Researcher: The target is the phage virion morphogenesis protein from Coprobacter fastidiosus, possibly just one domain: MDDLKLFDNIGKVLDHLPVKCAAIAVNFTKERFRTQNWLDKTPEPWKPRKRRTGRKSDNRAILTKSGRLRRSIRRTGIGSNYFEIGTDVEYAKIHNDGGNIDNIQNIKSHSRCEHTRKAYARKDGKKIKQQRIKKYTVKAYKRHIRYTMPKRQFIGQSDALNKRMFDFIRQDFISAIKKHIKVK

The starting design is a 66-residue minibinder: EEEEEEIAEEIAERFMKPVRKATNPFTFKRSGDRAWSFNFFGDDDDRDESFAEAFPAFDEFLRRYQ

Folding the sequences together gives this model.
Amino acid sequence: MDDLKLFDNIGKVLDHLPVKCAAIAVNFTKERFRTQNWLDKTPEPWKPRKRRTGRKSDNRAILTKSGRLRRSIRRTGIGSNYFEIGTDVEYAKIHNDGGNIDNIQNIKSHSRCEHTRKAYARKDGKKIKQQRIKKYTVKAYKRHIRYTMPKRQFIGQSDALNKRMFDFIRQDFISAIKKHIKVK
Amino acid sequence: EEEEEEIAEEIAERFMKPVRKATNPFTFKRSGDRAWSFNFFGDDDDRDESFAEAFPAFDEFLRRYQ
């Protein structure tokens, strides 16, 4: 009779392990965005983004992109011996893995509004007076986009994550066993 | 009391011993461009293995009582 209760308690632990470990993994992944590092055995800081000159000293654009990806990370699958984490953000793979981007962007035809170009002096001393630029249309064109995205890993095989899951599983078993011992 | 804690820890270690011996107790795989899978004890060749096989003490306990 007491052994049957232990069996039930252990069975419940096993049934819930994938769900609980998935939650640990989601939290671990989101932690990478807060700490700006990958963590396998030791912290591996992400490459900082270059600061924009002169106009804004905040990194709001970086926070918006990172925040969007971070918030989108969730459990997308669960089974008896596995769990799956995913996101609906298309740039997640290149963010995590890094890589070269070499795309052709189609720029549609658009209009530039009438504006005033201020007077200025050229470096050679020549003065250019204020000009009124009339509205005009920019024809459609193609633009070649090339750059290297640095690796900012947030998910992968990790000794630290494995240890957190191991420690949780161990504590969950200890708790279930202690309930059985106390009932006796 | 402390005896109860030691007993519980000893029993729990029986369940955890096979996890420590597993080659890849938590196998990481990419399952798509935006999805990642974590398999308990999931080597490529033995996907039919149940979670209980990774805990031989639990499997033996199950056999004893049912």
């Amino acid at each position: 009779m007491d052994d049957l209760k232990l069996f039930d308690n252990i069975g419940k632990v096993l049934d819930h392990l994938p769900v609980k470990c998935a939650a640990i993994a989601v939290n671990f992944t989101k932690e990478r965005f807060r700490t700006q590092n990958w963590l396998d055995k030791t912290p591996e800081p992400w490459k900082p983004r270059k600061r924009r000159t002169g106009r804004k000293s905040d990194n709001r654009a970086i926070l918006t992109k990172s925040g969007r990806l971070r918030r989108s990370i969730r459990r997308t699958g669960i089974g008896s011996n596995y769990f799956e984490i995913g996101t609906d953000v298309e740039y997640a793979k290149i963010h995590n893995d890094g890589g070269n981007i070499d795309n052709i962007q189609n720029i549609k035809s658009h209009s530039r509004c009438e504006h005033t170009r201020k007077a200025y002096a050229r470096k050679d001393g020549k003065k250019i007076k204020q000009q009124r630029i009339k509205k005009y249309t920019v024809k459609a064109y193609k633009r070649h986009i090339r750059y290297t995205m640095p690796k900012r890993q947030f998910i992968g095989q990790s000794d630290a994550l494995n240890k957190r899951m191991f420690d949780f599983i161990r504590q969950d078993f200890i708790s279930a066993i202690k309930k059985h011992i106390k009932v006796k | 009391e402390e005896e109860e804690e030691e007993i519980a820890e000893e029993i729990a270690e029986r369940f955890m011993k096979p996890v420590r011996k597993a080659t890849n107790p938590f196998t990481f795989k990419r399952s798509g461009d935006r999805a990642w899978s974590f398999n308990f004890f999931g080597d490529d060749d033995d996907r039919d293995e149940s979670f209980a096989e990774a805990f031989p003490a639990f499997d033996e306990f199950l056999r004893r009582y049912q």

How does it sit?

Modeller: Every structure and binding effect here is inferred by computation, not observed. The binder's first helix lies along the target helix running from Phe166 to Ile181. Its two strands follow, the second pairing with the target's backbone at Phe83 and Ile85. Its last helix covers target Leu6, Phe7, Ile10 and Leu14.

Researcher: Would you expect Ala8 to Gly to loosen its hold?

Modeller: Yes, the predicted hold loosens. Ala8, in the first helix, rests against target Ile177 and Lys178, while the variant has no reliable placement. Glycine removes a methyl group and favors helices less, and either could matter.

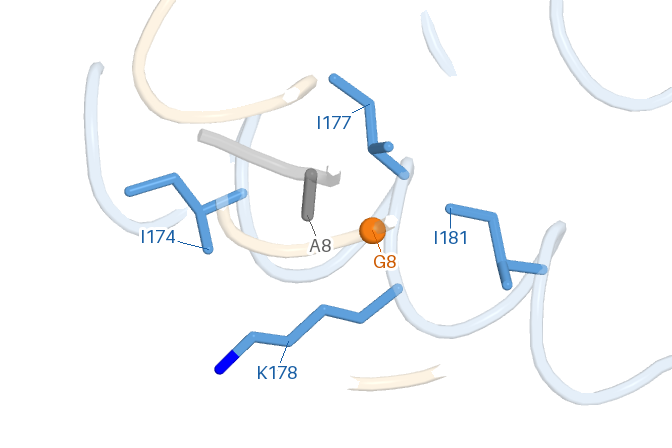
Ala8 to Gly near target Ile174, Ile177, Lys178 and Ile181, with the old side chain gray, the new orange and the target's residues blue. Only one of the repeated predictions is pictured each time, with dashes for its possible hydrogen bonds; the text counts only contacts that most of the models share.

Researcher: Would ordering Glu5 to Asp with Arg47 to His give me a better binder?

Modeller: No, an equivalent one is predicted. The shorter acid keeps the first helix's salt bridge to target Lys178. Arg47, in the last helix, only grazes target Asn81, so little is lost when histidine makes no lasting contact.

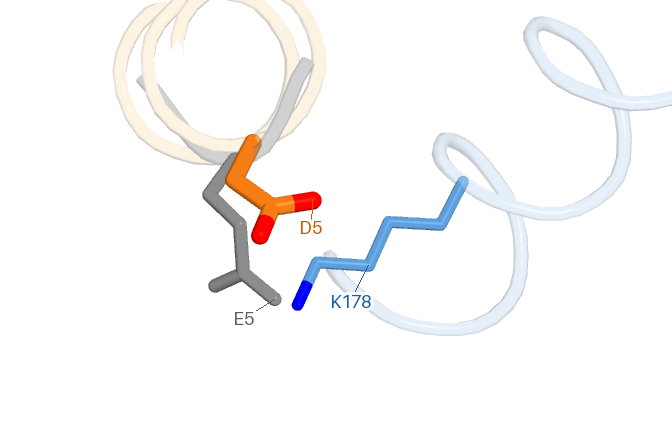
Glu5 to Asp beside target Lys178.

Researcher: Evaluate the effect of Phe61 to Val on affinity.

Modeller: There is no discernible effect on computed affinity. The ring, in the last helix, lies against target Leu6 and Phe7, and valine lets those contacts go. They appear dispensable, but the starting design remains the incumbent, our best so far.

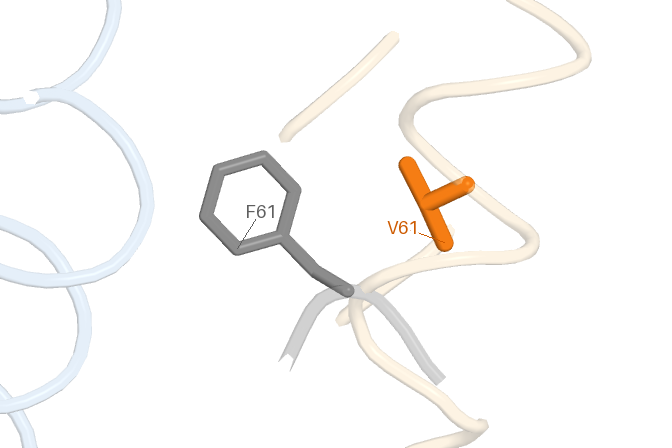
Phe61 to Val, with the old binder laid onto the new pose and no target residue close enough to draw.

Researcher: What do Ala8 to Glu and Phe28 to Glu do to affinity?

Modeller: They lower predicted affinity, leaving no dependable pose. One acid replaces the methyl beside target Ile177, the other a first-strand ring against target Ile155, Gly156 and Gln157. Burying charge is costly, so either could be responsible.

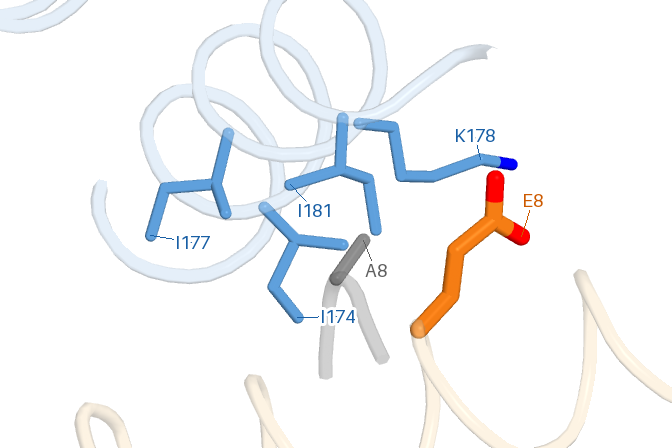
Ala8 to Glu among target Ile174, Ile177, Lys178 and Ile181.

Researcher: What is the net effect of Glu13 to Asp with Pro18 to Ala?

Modeller: A net gain in modelled binding, so both carry forward. Asp13 keeps the salt bridge to target Arg170. Binder position 18 has no lasting target contact either way, but removing proline may regularize the first helix. Nearby, binder Val19 gains target Phe173, and binder Arg20 no longer crowds the like-charged target Arg170. Neither mutation can take sole credit.

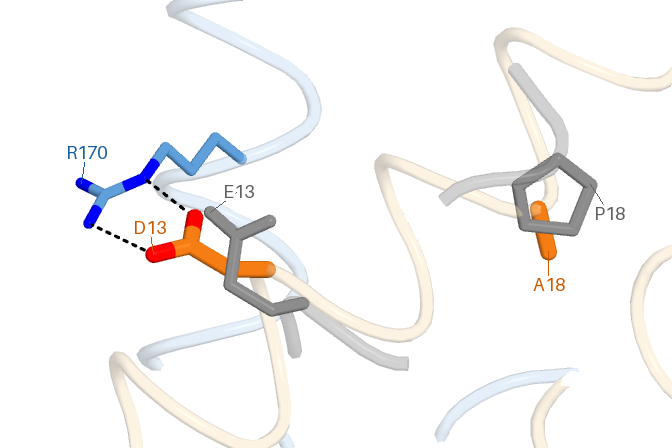
Glu13 to Asp and Pro18 to Ala, with target Arg170.

Researcher: Would you expect Phe15 to Leu, Thr27 to Pro, Ser37 to Arg and Phe55 to Tyr to loosen the hold?

Modeller: No, the predicted hold tightens, and all four join the incumbent. Arg37, on the second strand, lies against target Tyr82 and Glu84, a well-suited acidic neighbor, whereas serine scarcely reached the target. Leu15 keeps target Ile10 and Phe173 but gives up Phe7 and Ile177. Pro27, in a loop, and Tyr55, in the last helix, touch only lightly. Binder Phe28 also gains target Phe83 and Ile85. The individual contributions are unresolved.

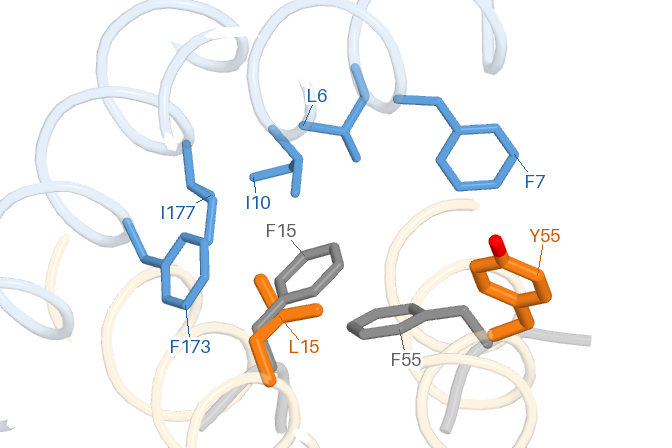
Phe15 to Leu and Phe55 to Tyr near target Phe7, Ile10, Phe173 and Ile177.

Researcher: Would ordering Ala12 to Lys, Asp13 to Glu, Asp45 to Glu and Phe58 to His give me a better binder?

Modeller: No, a far worse one is predicted, with no convincing pose. Ala12 sits against target Phe173 and Ile174, and Phe58 against target Phe7, so a long charged chain or a polar ring could be unwelcome. The acid swaps look milder: Glu13 bridged to target Arg170 earlier, and Asp45 only brushes target Asn81.

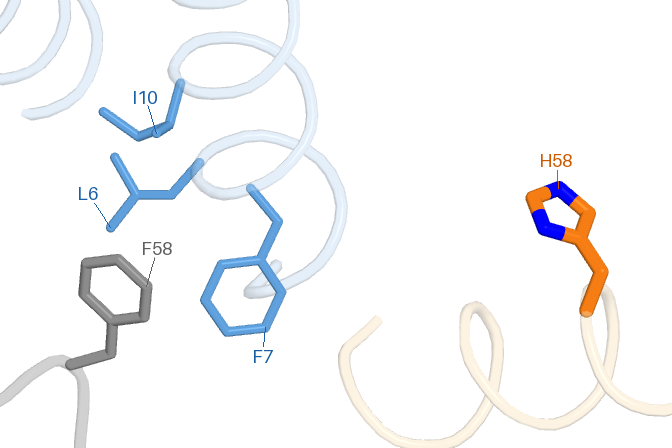
Phe58 to His, laid onto the earlier design's pose, near target Leu6, Phe7 and Ile10.

Researcher: Evaluate the effect of Phe40 to Leu.

Modeller: Computed affinity decreases. Phe40, in the loop after the second strand, nestles among target Leu17, Pro18, Cys21, Asn81, Tyr82 and Phe83. Leucine keeps the backbone hydrogen bond to target Asn81 but loses Tyr82. It probably fills this largely hydrophobic pocket less well.

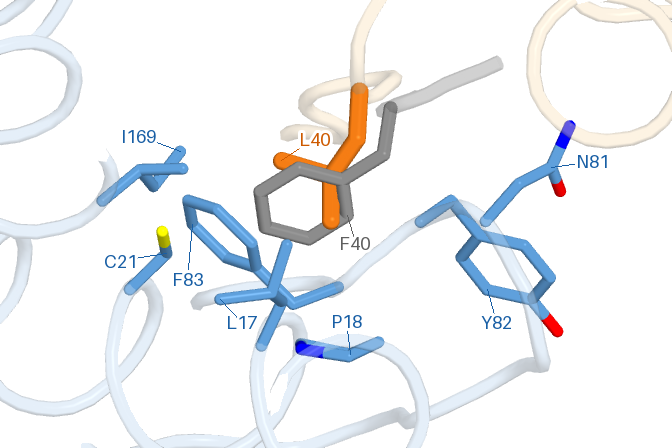
Phe40 to Leu among target Leu17, Pro18, Cys21, Tyr82 and Phe83.

Researcher: What does Phe28 to Val do to affinity?

Modeller: It lowers it in the prediction. Valine retains target Gly156 and Gln157, including the backbone hydrogen bond, but loses Phe83 and Ile85. New backbone bonds from the preceding loop do not compensate, suggesting that the ring's reach matters.

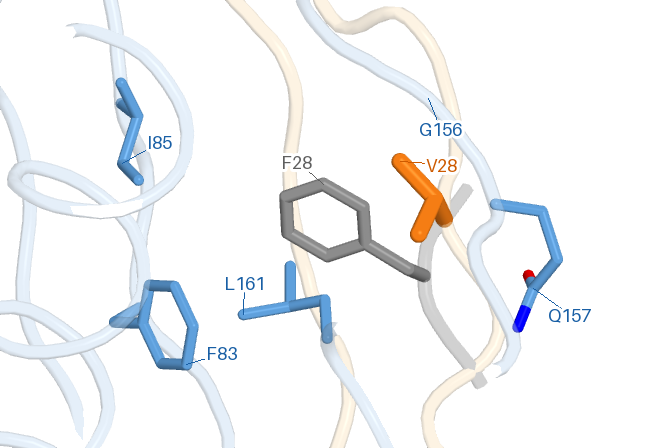
Phe28 to Val near target Phe83, Ile85, Gly156 and Gln157.

Researcher: What is the net effect of Phe26 to Tyr with Phe40 to Leu?

Modeller: A net loss in predicted binding. Tyr26, in the loop before the first strand, touches target Gln157 just as phenylalanine does. Leu40 loses its packing against target Asn81 and Tyr82. Since leucine alone was already a setback, tyrosine need not be at fault.

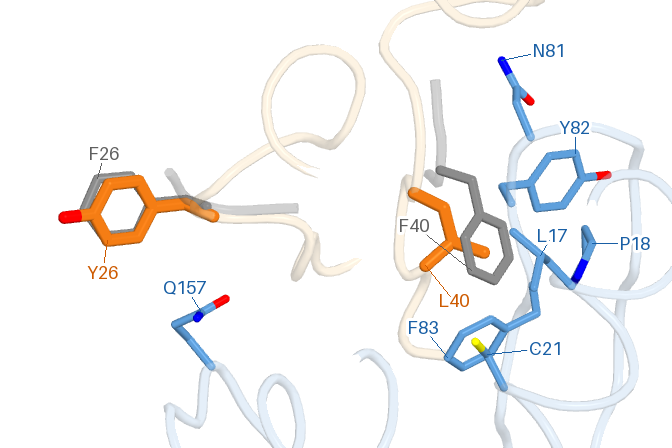
Phe40 to Leu and Phe26 to Tyr, with target Leu17, Cys21, Tyr82, Phe83 and Gln157.

Researcher: Would you expect Glu9 to Asp with Phe38 to Tyr to loosen the hold?

Modeller: Yes, the modelled hold loosens. In the first helix, Asp9 trades packing on target Ile174 for a salt bridge to Arg170. On the second strand, Tyr38 keeps target Phe83 and Met165 and hydrogen-bonds to Asn162, but loses Phe166. Both exchange hydrophobic contact for polar bonds, which may not repay the cost of shedding water.

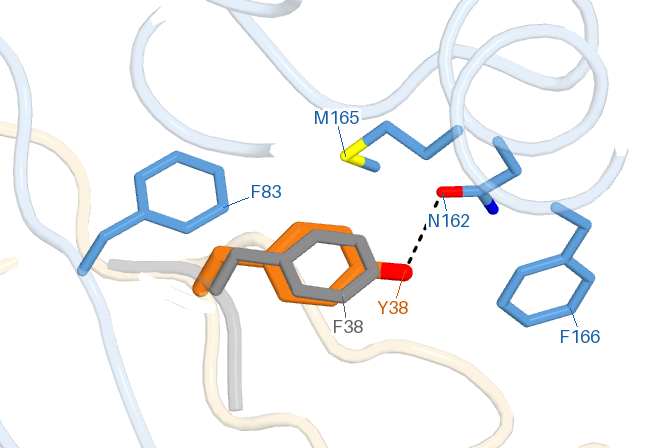
Phe38 to Tyr near target Phe83, Asn162, Met165 and Phe166.

Researcher: Would ordering Glu4 to Ala, Glu9 to Gln, Arg34 to Gly and Arg47 to Ser give me a better binder?

Modeller: No, I expect a far worse one. Arg34, in the turn between the strands, lies along target Thr87, Val89 and Glu90 and donates hydrogen bonds to the backbone there. Glycine keeps only the backbone pairing with target Thr87. Ala4 largely loses target Ile181, while Gln9 and Ser47 preserve their predecessors' contacts. Arg34 is the likeliest cause, though it is not isolated.

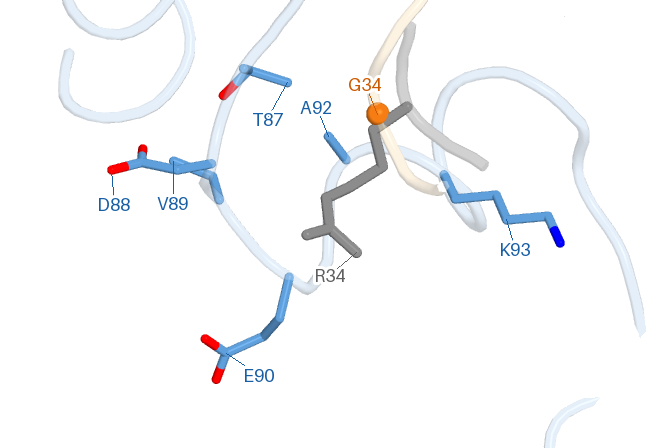
Arg34 to Gly beside target Thr87, Asp88, Val89 and Glu90.

Researcher: Evaluate Thr23 to Val, Arg37 to His, Phe40 to Glu and Arg47 to Glu together.

Modeller: Predicted affinity falls sharply, and the pose becomes uncertain. Charge in Phe40's hydrophobic pocket is a strong suspect. However, the variant also alters Thr23, against target Phe166, removes Arg37 from beside target Glu84, and reverses the charge at position 47, near target Asn81.

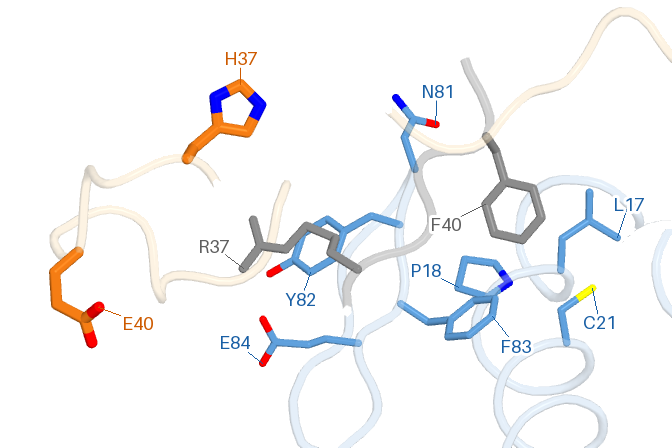
Phe40 to Glu and Arg37 to His, laid onto the earlier design's pose, near target Leu17, Cys21, Tyr82, Phe83 and Glu84.

Researcher: What do Leu15 to Phe and Tyr65 to Arg do to affinity?

Modeller: Nothing meaningful; computed affinity holds steady. Either hydrophobic residue at 15 meets target Ile10 and Phe173, and position 65, at the last helix's end, makes no lasting contact. This suggests Leu15 did not drive the earlier gain. The incumbent stays.

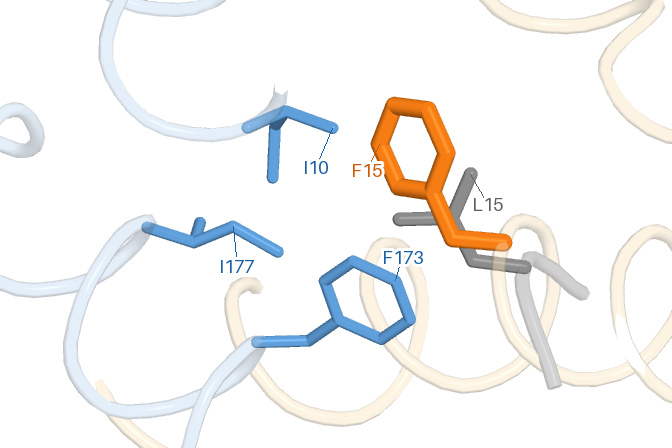
Leu15 to Phe near target Ile10, Phe173 and Ile177.

Researcher: What is the net effect of Phe40 to Met?

Modeller: A net loss in modelled binding. Like leucine, methionine keeps most of the pocket but loses target Tyr82, and binder Phe28 slips off target Phe83 and Ile85. Hydrophobicity alone seems insufficient here; the broad, rigid ring probably fits better.

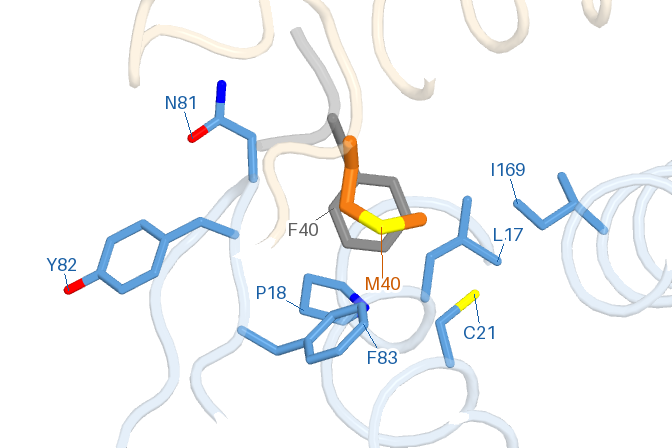
Phe40 to Met among target Leu17, Pro18, Cys21, Tyr82 and Phe83.

Researcher: Would you expect Phe58 to Ile to loosen the hold?

Modeller: No, it is predicted to tighten, and this step gives a new incumbent. Both side chains meet target Phe7, so that contact does not explain the gain. Binder Asp43 and Asp44 acquire hydrogen bonds to target Asn81, perhaps because the smaller residue lets the last helix settle differently.

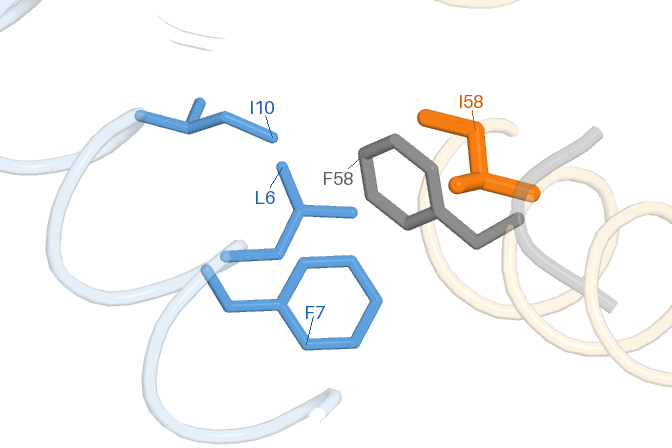
Phe58 to Ile near target Leu6, Phe7 and Ile10.

Researcher: Would ordering Ala35 to Val with Phe40 to Leu give me a better binder?

Modeller: No, the prediction is a far worse one. Val35, on the second strand, touches target Glu84 as alanine does, but binder Ser31 loses its hydrogen bond to that residue. Leu40 loses packing on target Leu17 and Asn81. Valine may compound leucine's cost, although the incumbent has also changed since leucine was tried alone.

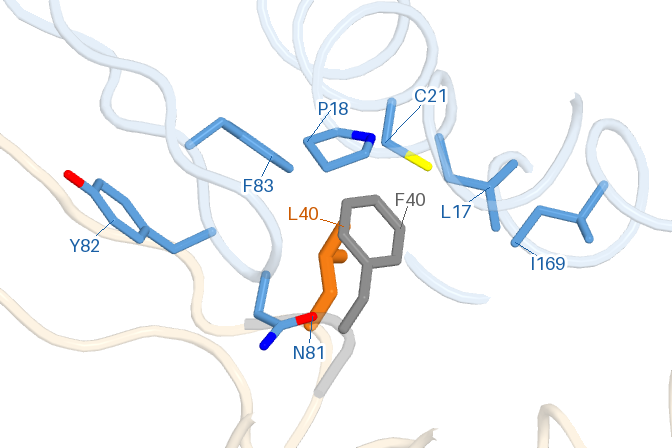
Phe40 to Leu among target Leu17, Pro18, Cys21, Asn81 and Phe83.

Researcher: Which design comes out best?

Modeller: The incumbent, carrying Glu13 to Asp, Phe15 to Leu, Pro18 to Ala, Thr27 to Pro, Ser37 to Arg, Phe55 to Tyr and Phe58 to Ile. It is predicted to bind far better than the start, with a confidently modelled interface: EEEEEEIAEEIADRLMKAVRKATNPFPFKRSGDRAWRFNFFGDDDDRDESFAEAYPAIDEFLRRYQ

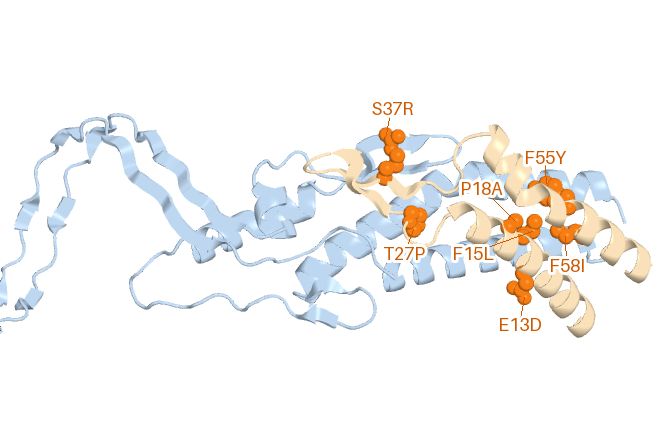
The whole final complex, target pale blue and binder pale orange, with side chains that differ from the start as orange spheres.

Researcher: What does this target want from a binder?

Modeller: The predictions favor strand pairing along target Asn81 to Thr87, anchored by phenylalanines at binder positions 28 and 40. They favor an unbroken first helix with alanine at 8, hydrophobic residues at 15, 16 and 19 against target Phe173, and acids facing target Lys178 and Arg170. Isoleucine beats phenylalanine at 58, while 61 tolerates a smaller residue. On evidence from combined mutations, keep Ala12, Phe38, and the arginines at 34 and 37 near target Glu90 and Glu84. Avoid glycine at 8, shrinking the aromatic anchors and, more tentatively, putting charged or polar groups into the hydrophobic contacts.